The target was YhbS, a predicted N-acetyltransferase from Halobacteriales, and the sequence used may represent a single domain of it. The binding site was largely helical, with neighbouring loops and a short stretch of strand.

Target sequence: MTVRPATPDEHLSVMRIVNAAMLETDASEVKERIEEETVLVAEEENRILGTAVLDPRDSGTHIDAIAVLRARRGQGIGRELVETARERLGRLTAEFDPKVRPFYESLGFDIESVEDREERLLGTLEREH

Starting design, an 85-residue minibinder: PLDEDDKEYLKQLRDLLKNDIEEFKRRMLNYIFIFNIYIDEELAKRLMKMSDEELLEFFERNGEMIFSEEGRELMKKNIEKKKQQ

Computed backbone of the complex, before any changes:
Amino acid sequence: MTVRPATPDEHLSVMRIVNAAMLETDASEVKERIEEETVLVAEEENRILGTAVLDPRDSGTHIDAIAVLRARRGQGIGRELVETARERLGRLTAEFDPKVRPFYESLGFDIESVEDREERLLGTLEREH
Amino acid sequence: PLDEDDKEYLKQLRDLLKNDIEEFKRRMLNYIFIFNIYIDEELAKRLMKMSDEELLEFFERNGEMIFSEEGRELMKKNIEKKKQQ
């Protein structure tokens, strides 16, 4: 399994995986992010297993979406996507519902409540040394 | 042939048409955008004129090709052809 920047021919695969996980994303934004090499894919035997759509910001890189094929979840693919994003882009942030908290905790994110939003959590993962 | 994730996704689209028409339409517009860029501009124009039910039938009929590795290879070839112009 390899984690790397997506290529333009993988645009549809990225959209399908994100949409299948019931996450919203815009095809024109994803196209721009692919061109900027801020979309990662997890690939095995020429098949895309998962993706992370990333948004570099002044204070770190935000994970706009992260998703893995349902049949392949629980195999460390999401961990590899996050660890590669951290290695390439440094400090990461994510905003998520409490039900996915265990995933981010297992990766070492520092988690706090979002002010004035009871059902949202903010996670921060500092850059590697 | 369709795998379990492709079959699940096609079922999800059918459920959206019944239960969340705005999300269905949003997804269809995103896919038409991709078709216009990477596959066939004339097909994309025809899809833009289809009803929501006709769009769902199109994806159910063609989903094996569209969402498979074969569809990705088609997109790759079309991208390479455009670079050689």

Every structure and outcome below was predicted by a model, and none was checked in the laboratory. Each trial made one edit to the baseline, meaning the best design up to that point.

## Trial 1: D6S

D6S, in the binder's first helix, left predicted binding essentially unchanged. The aspartate had formed a salt bridge with target R16, which serine only brushed. Meanwhile, binder E8 gained a salt bridge with target R70, possibly offsetting the loss. The baseline kept D6.

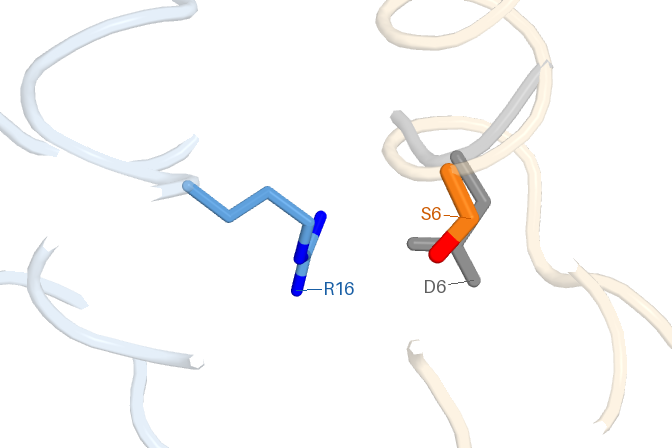
D6S beside target R16, with the old side chain in gray, the new one in orange and target residues in blue. Throughout, dashed lines are the polar contacts of just the one model drawn; the text follows the consensus of the predictions, so the two can differ.

## Trial 2: I37W

I37W, in the second helix, was predicted to boost binding. Isoleucine had packed against target K31, whereas tryptophan reached both K31 and H11. Its broad ring probably covered more surface between the histidine and the lysine's hydrocarbon stem. W37 joined the baseline.

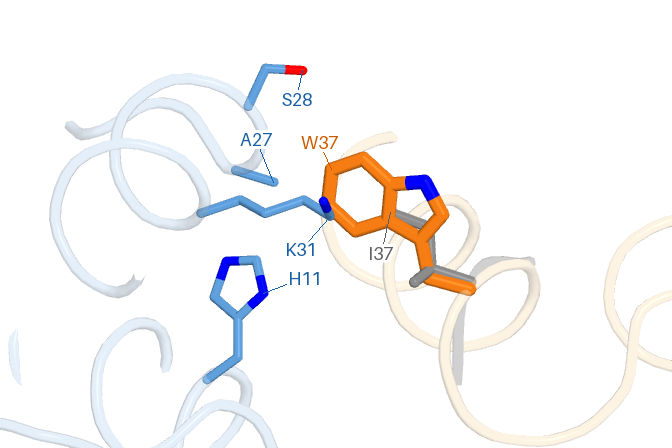
I37W with target H11, A27, S28 and K31.

## Trial 3: R72Q

R72Q, in the fifth helix, brought a large predicted loss. Arginine had rested against target E10 and hydrogen-bonded to the backbone of target N46. The variant could not be placed reliably, suggesting that arginine's reach and positive charge mattered beside this acidic patch. The edit was dropped.

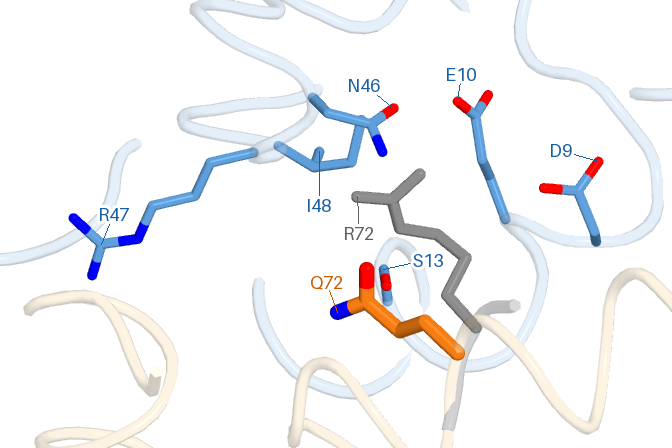
R72Q overlaid on the baseline pose, with target D9, E10, S13, N46, R47 and I48.

## Trial 4: F67Y

With F67Y, in the fourth helix, the design was expected to be a much weaker binder. Phenylalanine had lain against target R16, and tyrosine gave no dependable complex. Its added hydroxyl may have been crowded, or buried without a partner. F67 stayed.

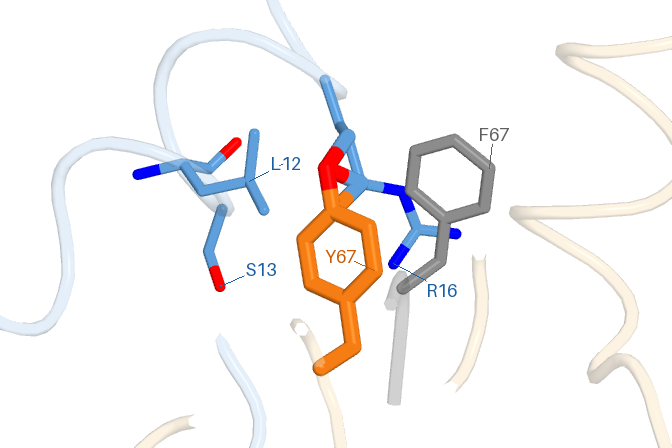
F67Y with target L12, S13 and R16.

## Trial 5: Y38W

The predicted effect of Y38W, in the second helix, was strongly negative. Tyrosine had both packed against target H11 and hydrogen-bonded to it. With tryptophan, the binder's placement became uncertain, perhaps because the bulkier ring could not reproduce that geometry. Y38 was retained.

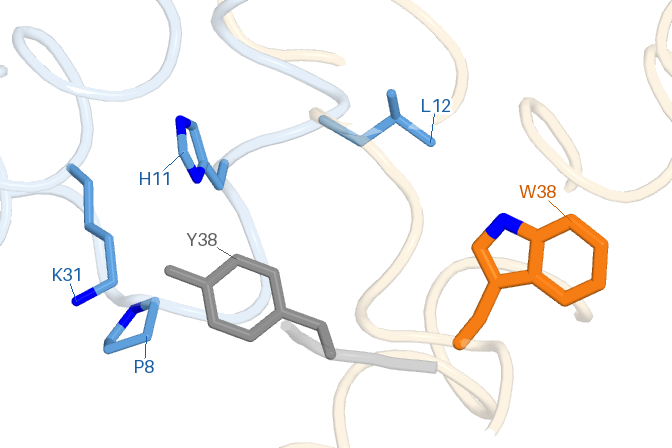
Y38W overlaid on the baseline pose, with target P8, H11, L12 and K31.

## Trial 6: Y9D

Y9D, in the first helix, ranked far lower. Tyrosine had spread across target R16, N19 and A20, while aspartate made only a salt bridge with R16. An exposed charge pair was apparently a poor substitute for broad aromatic packing. The baseline kept Y9.

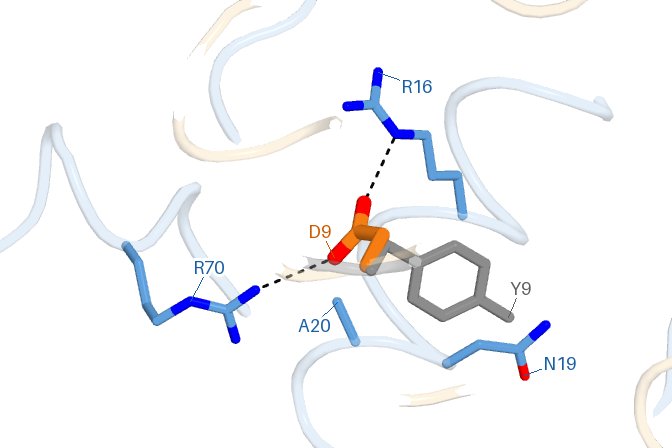
Y9D with target R16, N19, A20 and R70.

## Trial 7: E69R

E69R, in the fifth helix, was predicted to diminish binding sharply. Glutamate had only grazed target N46 in the baseline model, yet arginine left no credible binding arrangement. The lost contact explained little, though a positive charge near target R47 may have been unfavorable. The edit was discarded.

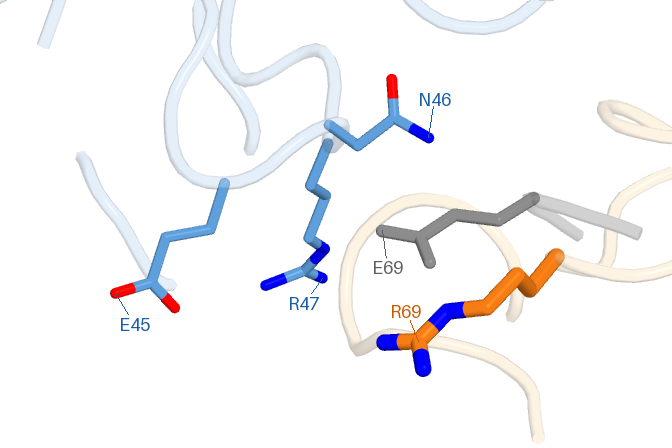
E69R overlaid on the baseline pose, with target E45, N46 and R47.

## Trial 8: Y31K

Y31K, in the second helix, produced a steep predicted loss. Tyrosine had packed against target L12 and hydrogen-bonded to target N19, and the lysine variant had no reliable placement. A flexible, charged chain probably could not replace a rigid ring with a polar tip. Y31 remained.

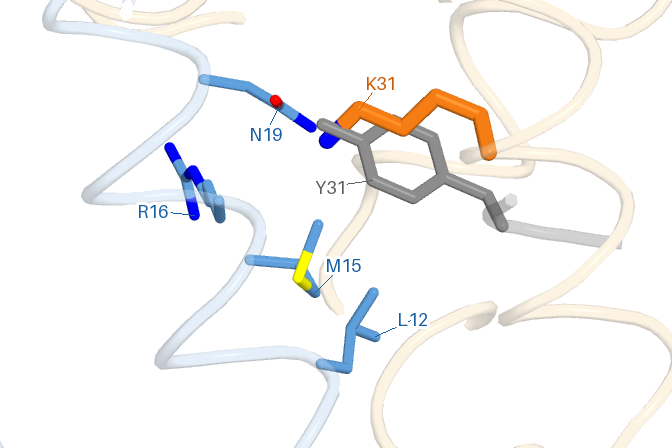
Y31K with target L12, M15, R16 and N19.

## Trial 9: Q12E

For Q12E, in the first helix, the predicted effect was heavily negative. Glutamine had packed against target A20 and hydrogen-bonded to its backbone, whereas glutamate merely skimmed A20 and M22. Charged glutamate cannot donate a hydrogen bond to a backbone carbonyl, a likely cause.

Elsewhere, binder Y9 lost its packing against target N19, and binder Y38 lost its hydrogen bond to target H11 while gaining contact with target P8. Q12 was kept.

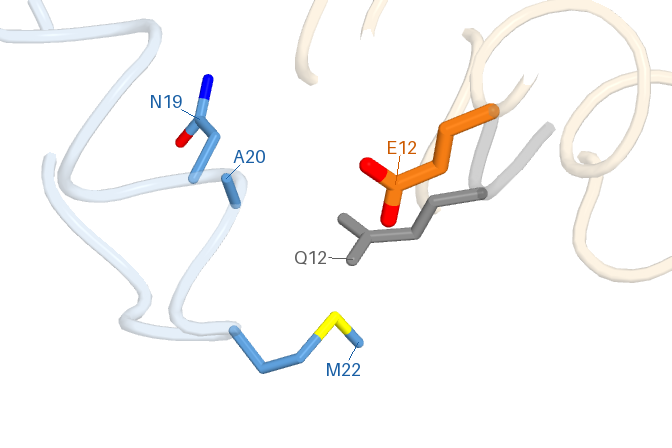
Q12E with target N19, A20 and M22.

## Trial 10: I66E

I66E, in the fourth helix, ranked much lower. Isoleucine had made only light contact with target L12, but glutamate left the complex poorly defined. Placing a charge beside that leucine may have been costly, or the edit may have disturbed the binder's own packing. I66 stayed.

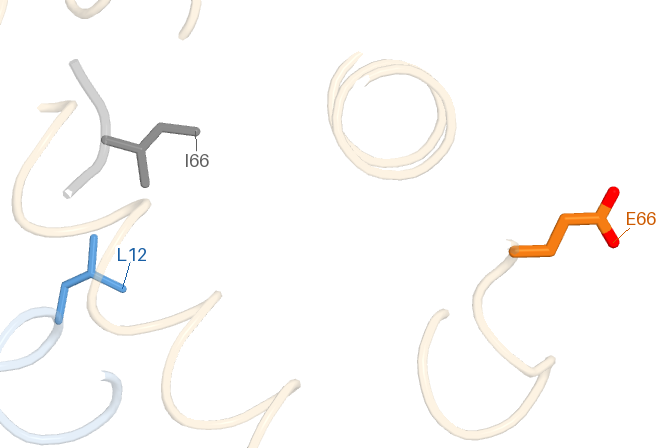
I66E overlaid on the baseline pose, with target L12.

## Trial 11: F33K

F33K, in the second helix, gave a predicted gain. Phenylalanine had packed against target S28, while lysine lightly touched target D26 and S28. Binder Y38 also picked up packing against target P8. These modest contacts did not fully explain the result, but a positive charge plausibly suited the acidic D26. K33 was carried forward alongside W37.

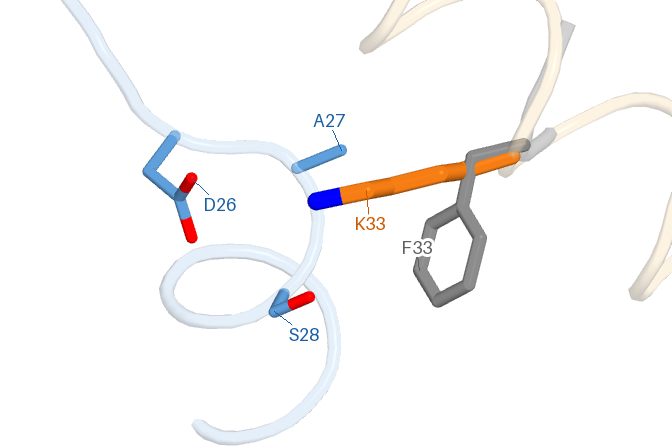
F33K with target D26, A27 and S28.

## Trial 12: W37A

W37A was expected to make a far weaker binder. In the baseline, tryptophan covered target H11, A27, S28 and K31, and with alanine no trustworthy complex emerged. Together with the earlier isoleucine comparison, this suggested that the position rewarded a large packing surface. W37 was retained.

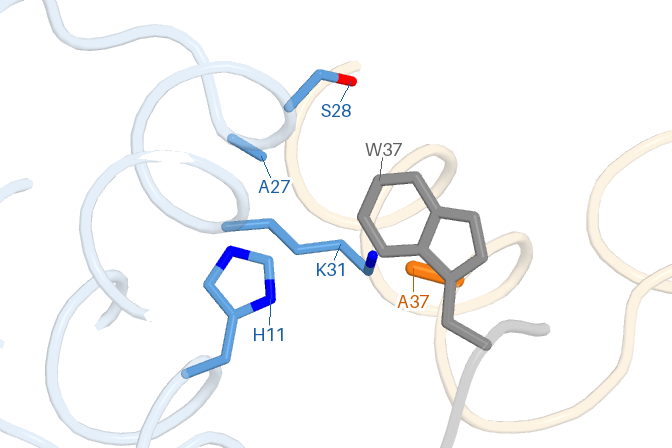
W37A with target H11, A27, S28 and K31.

## Trial 13: E69Y

E69Y ranked about level with the baseline. In this baseline's model, glutamate packed against target N46 and hydrogen-bonded to it, while tyrosine kept only the packing. Neither that bond nor the negative charge seemed essential, so the earlier loss with arginine probably reflected something arginine introduced. E69 remained.

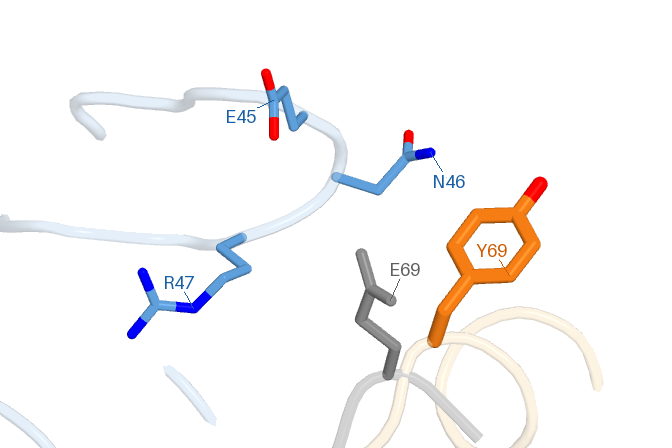
E69Y with target E45, N46 and R47.

## Trial 14: N30Q

N30Q, in the second helix, was predicted to diminish binding. Asparagine had packed against target M15 and A27 and hydrogen-bonded to the backbone of target T25 and A27. Glutamine kept the T25 bond and A27 packing and added a hydrogen bond to target N19, but gave up the rest.

Binder D5 also lost its hydrogen bonds to the backbone of target R70 and A71, and binder Q12 no longer packed against target A20. The longer side chain may have nudged the whole interface. N30 stayed.

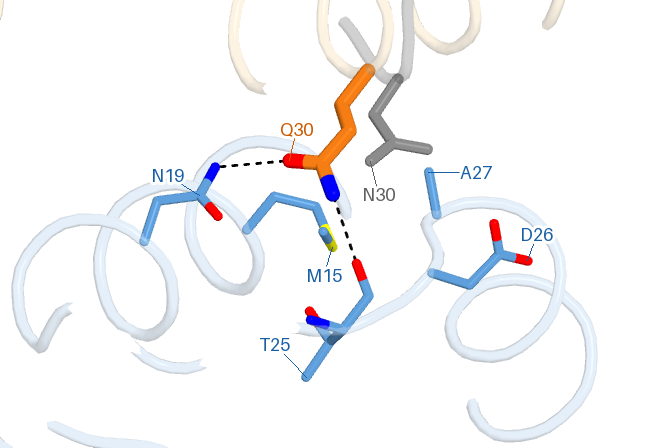
N30Q with target M15, N19, T25, D26 and A27.

## Trial 15: R27Q

With R27Q, in the second helix, the design was expected to be a stronger binder. Both side chains packed against target N19 and hydrogen-bonded to its backbone, so the direct contacts did not explain the difference.

Elsewhere, binder L16 and E23 gained packing against target M22, and binder D5 gained a backbone hydrogen bond with target R16. Binder Q12 lost its packing against target M22, as did binder I34 against target A27, and the salt bridge between binder R26 and target E24 disappeared. The smaller, neutral residue may have let the helices settle more favorably. Q27 entered the baseline.

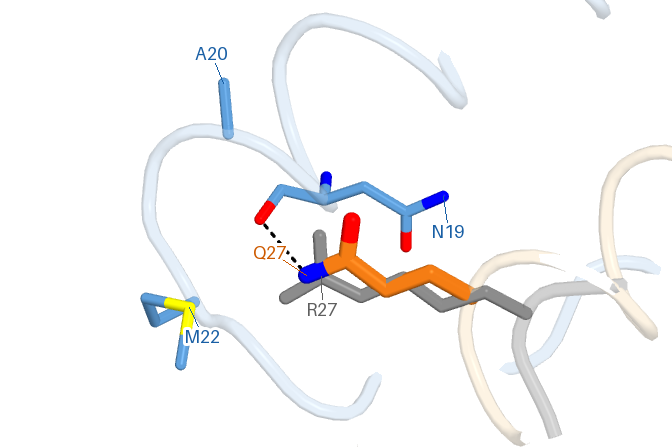
R27Q with target N19, A20 and M22.

## Trial 16: Y31H

Y31H led to a large predicted loss. Histidine preserved the hydrogen bond to target N19 but not tyrosine's packing against target M15 and R16. Binder F35 also lost its packing against target L12, and binder D5 its hydrogen bond to the backbone of target A71. Taken with the lysine result, this implied that a polar group alone could not replace the larger ring. Y31 was kept.

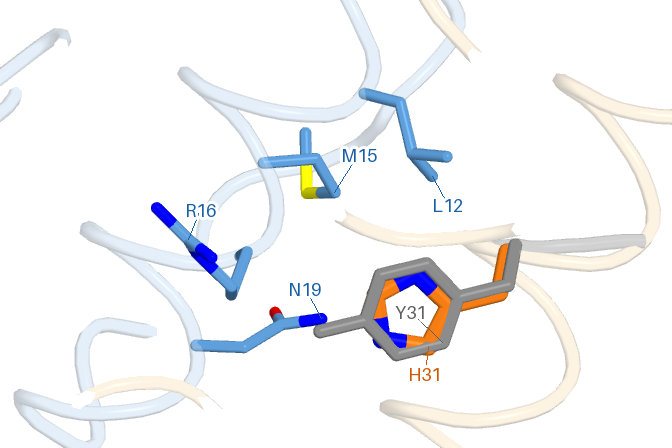
Y31H with target L12, M15, R16 and N19.

## The final design and the target's preferences

The best design combined I37W, F33K and R27Q. It ranked far higher than the starting design, and its interface was modelled with confidence.

Final design: PLDEDDKEYLKQLRDLLKNDIEEFKRQMLNYIKIFNWYIDEELAKRLMKMSDEELLEFFERNGEMIFSEEGRELMKKNIEKKKQQ

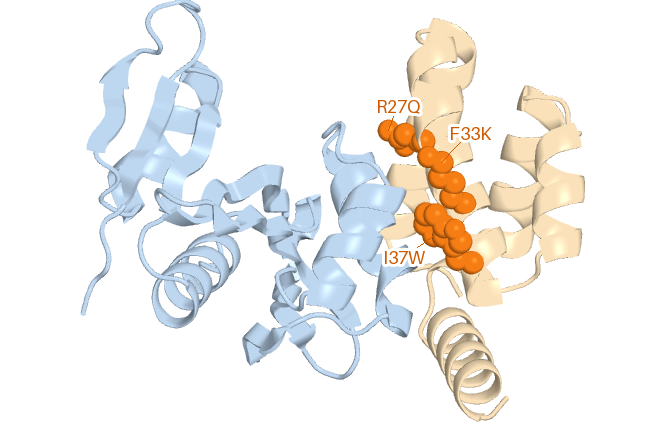
The final complex, with the target in pale blue, the binder in pale orange and side chains that differ from the start as orange spheres.

The predictions favored broad packing along the target helix running through H11 to A20. On the binder, this meant tyrosine at 9, 31 and 38, tryptophan at 37, and nonpolar I66 and F67 near target L12. Neutral amides at binder positions 12, 27 and 30 suited the exposed target backbone at A20, N19 and A27, respectively.

Positive charge was favored beside acidic target residues: binder R72 lay against target E10, and binder K33 formed a salt bridge with target D26 in the final model. Binder positions 6 and 69 were more forgiving, accepting serine and tyrosine, respectively.

The predictions argued against shrinking the rings at binder positions 9, 31 and 37, enlarging the side chains at 30, 38 and 67, and replacing R72 with glutamine. They also disfavored negative charge at 9, 12 and 66, and arginine at 69.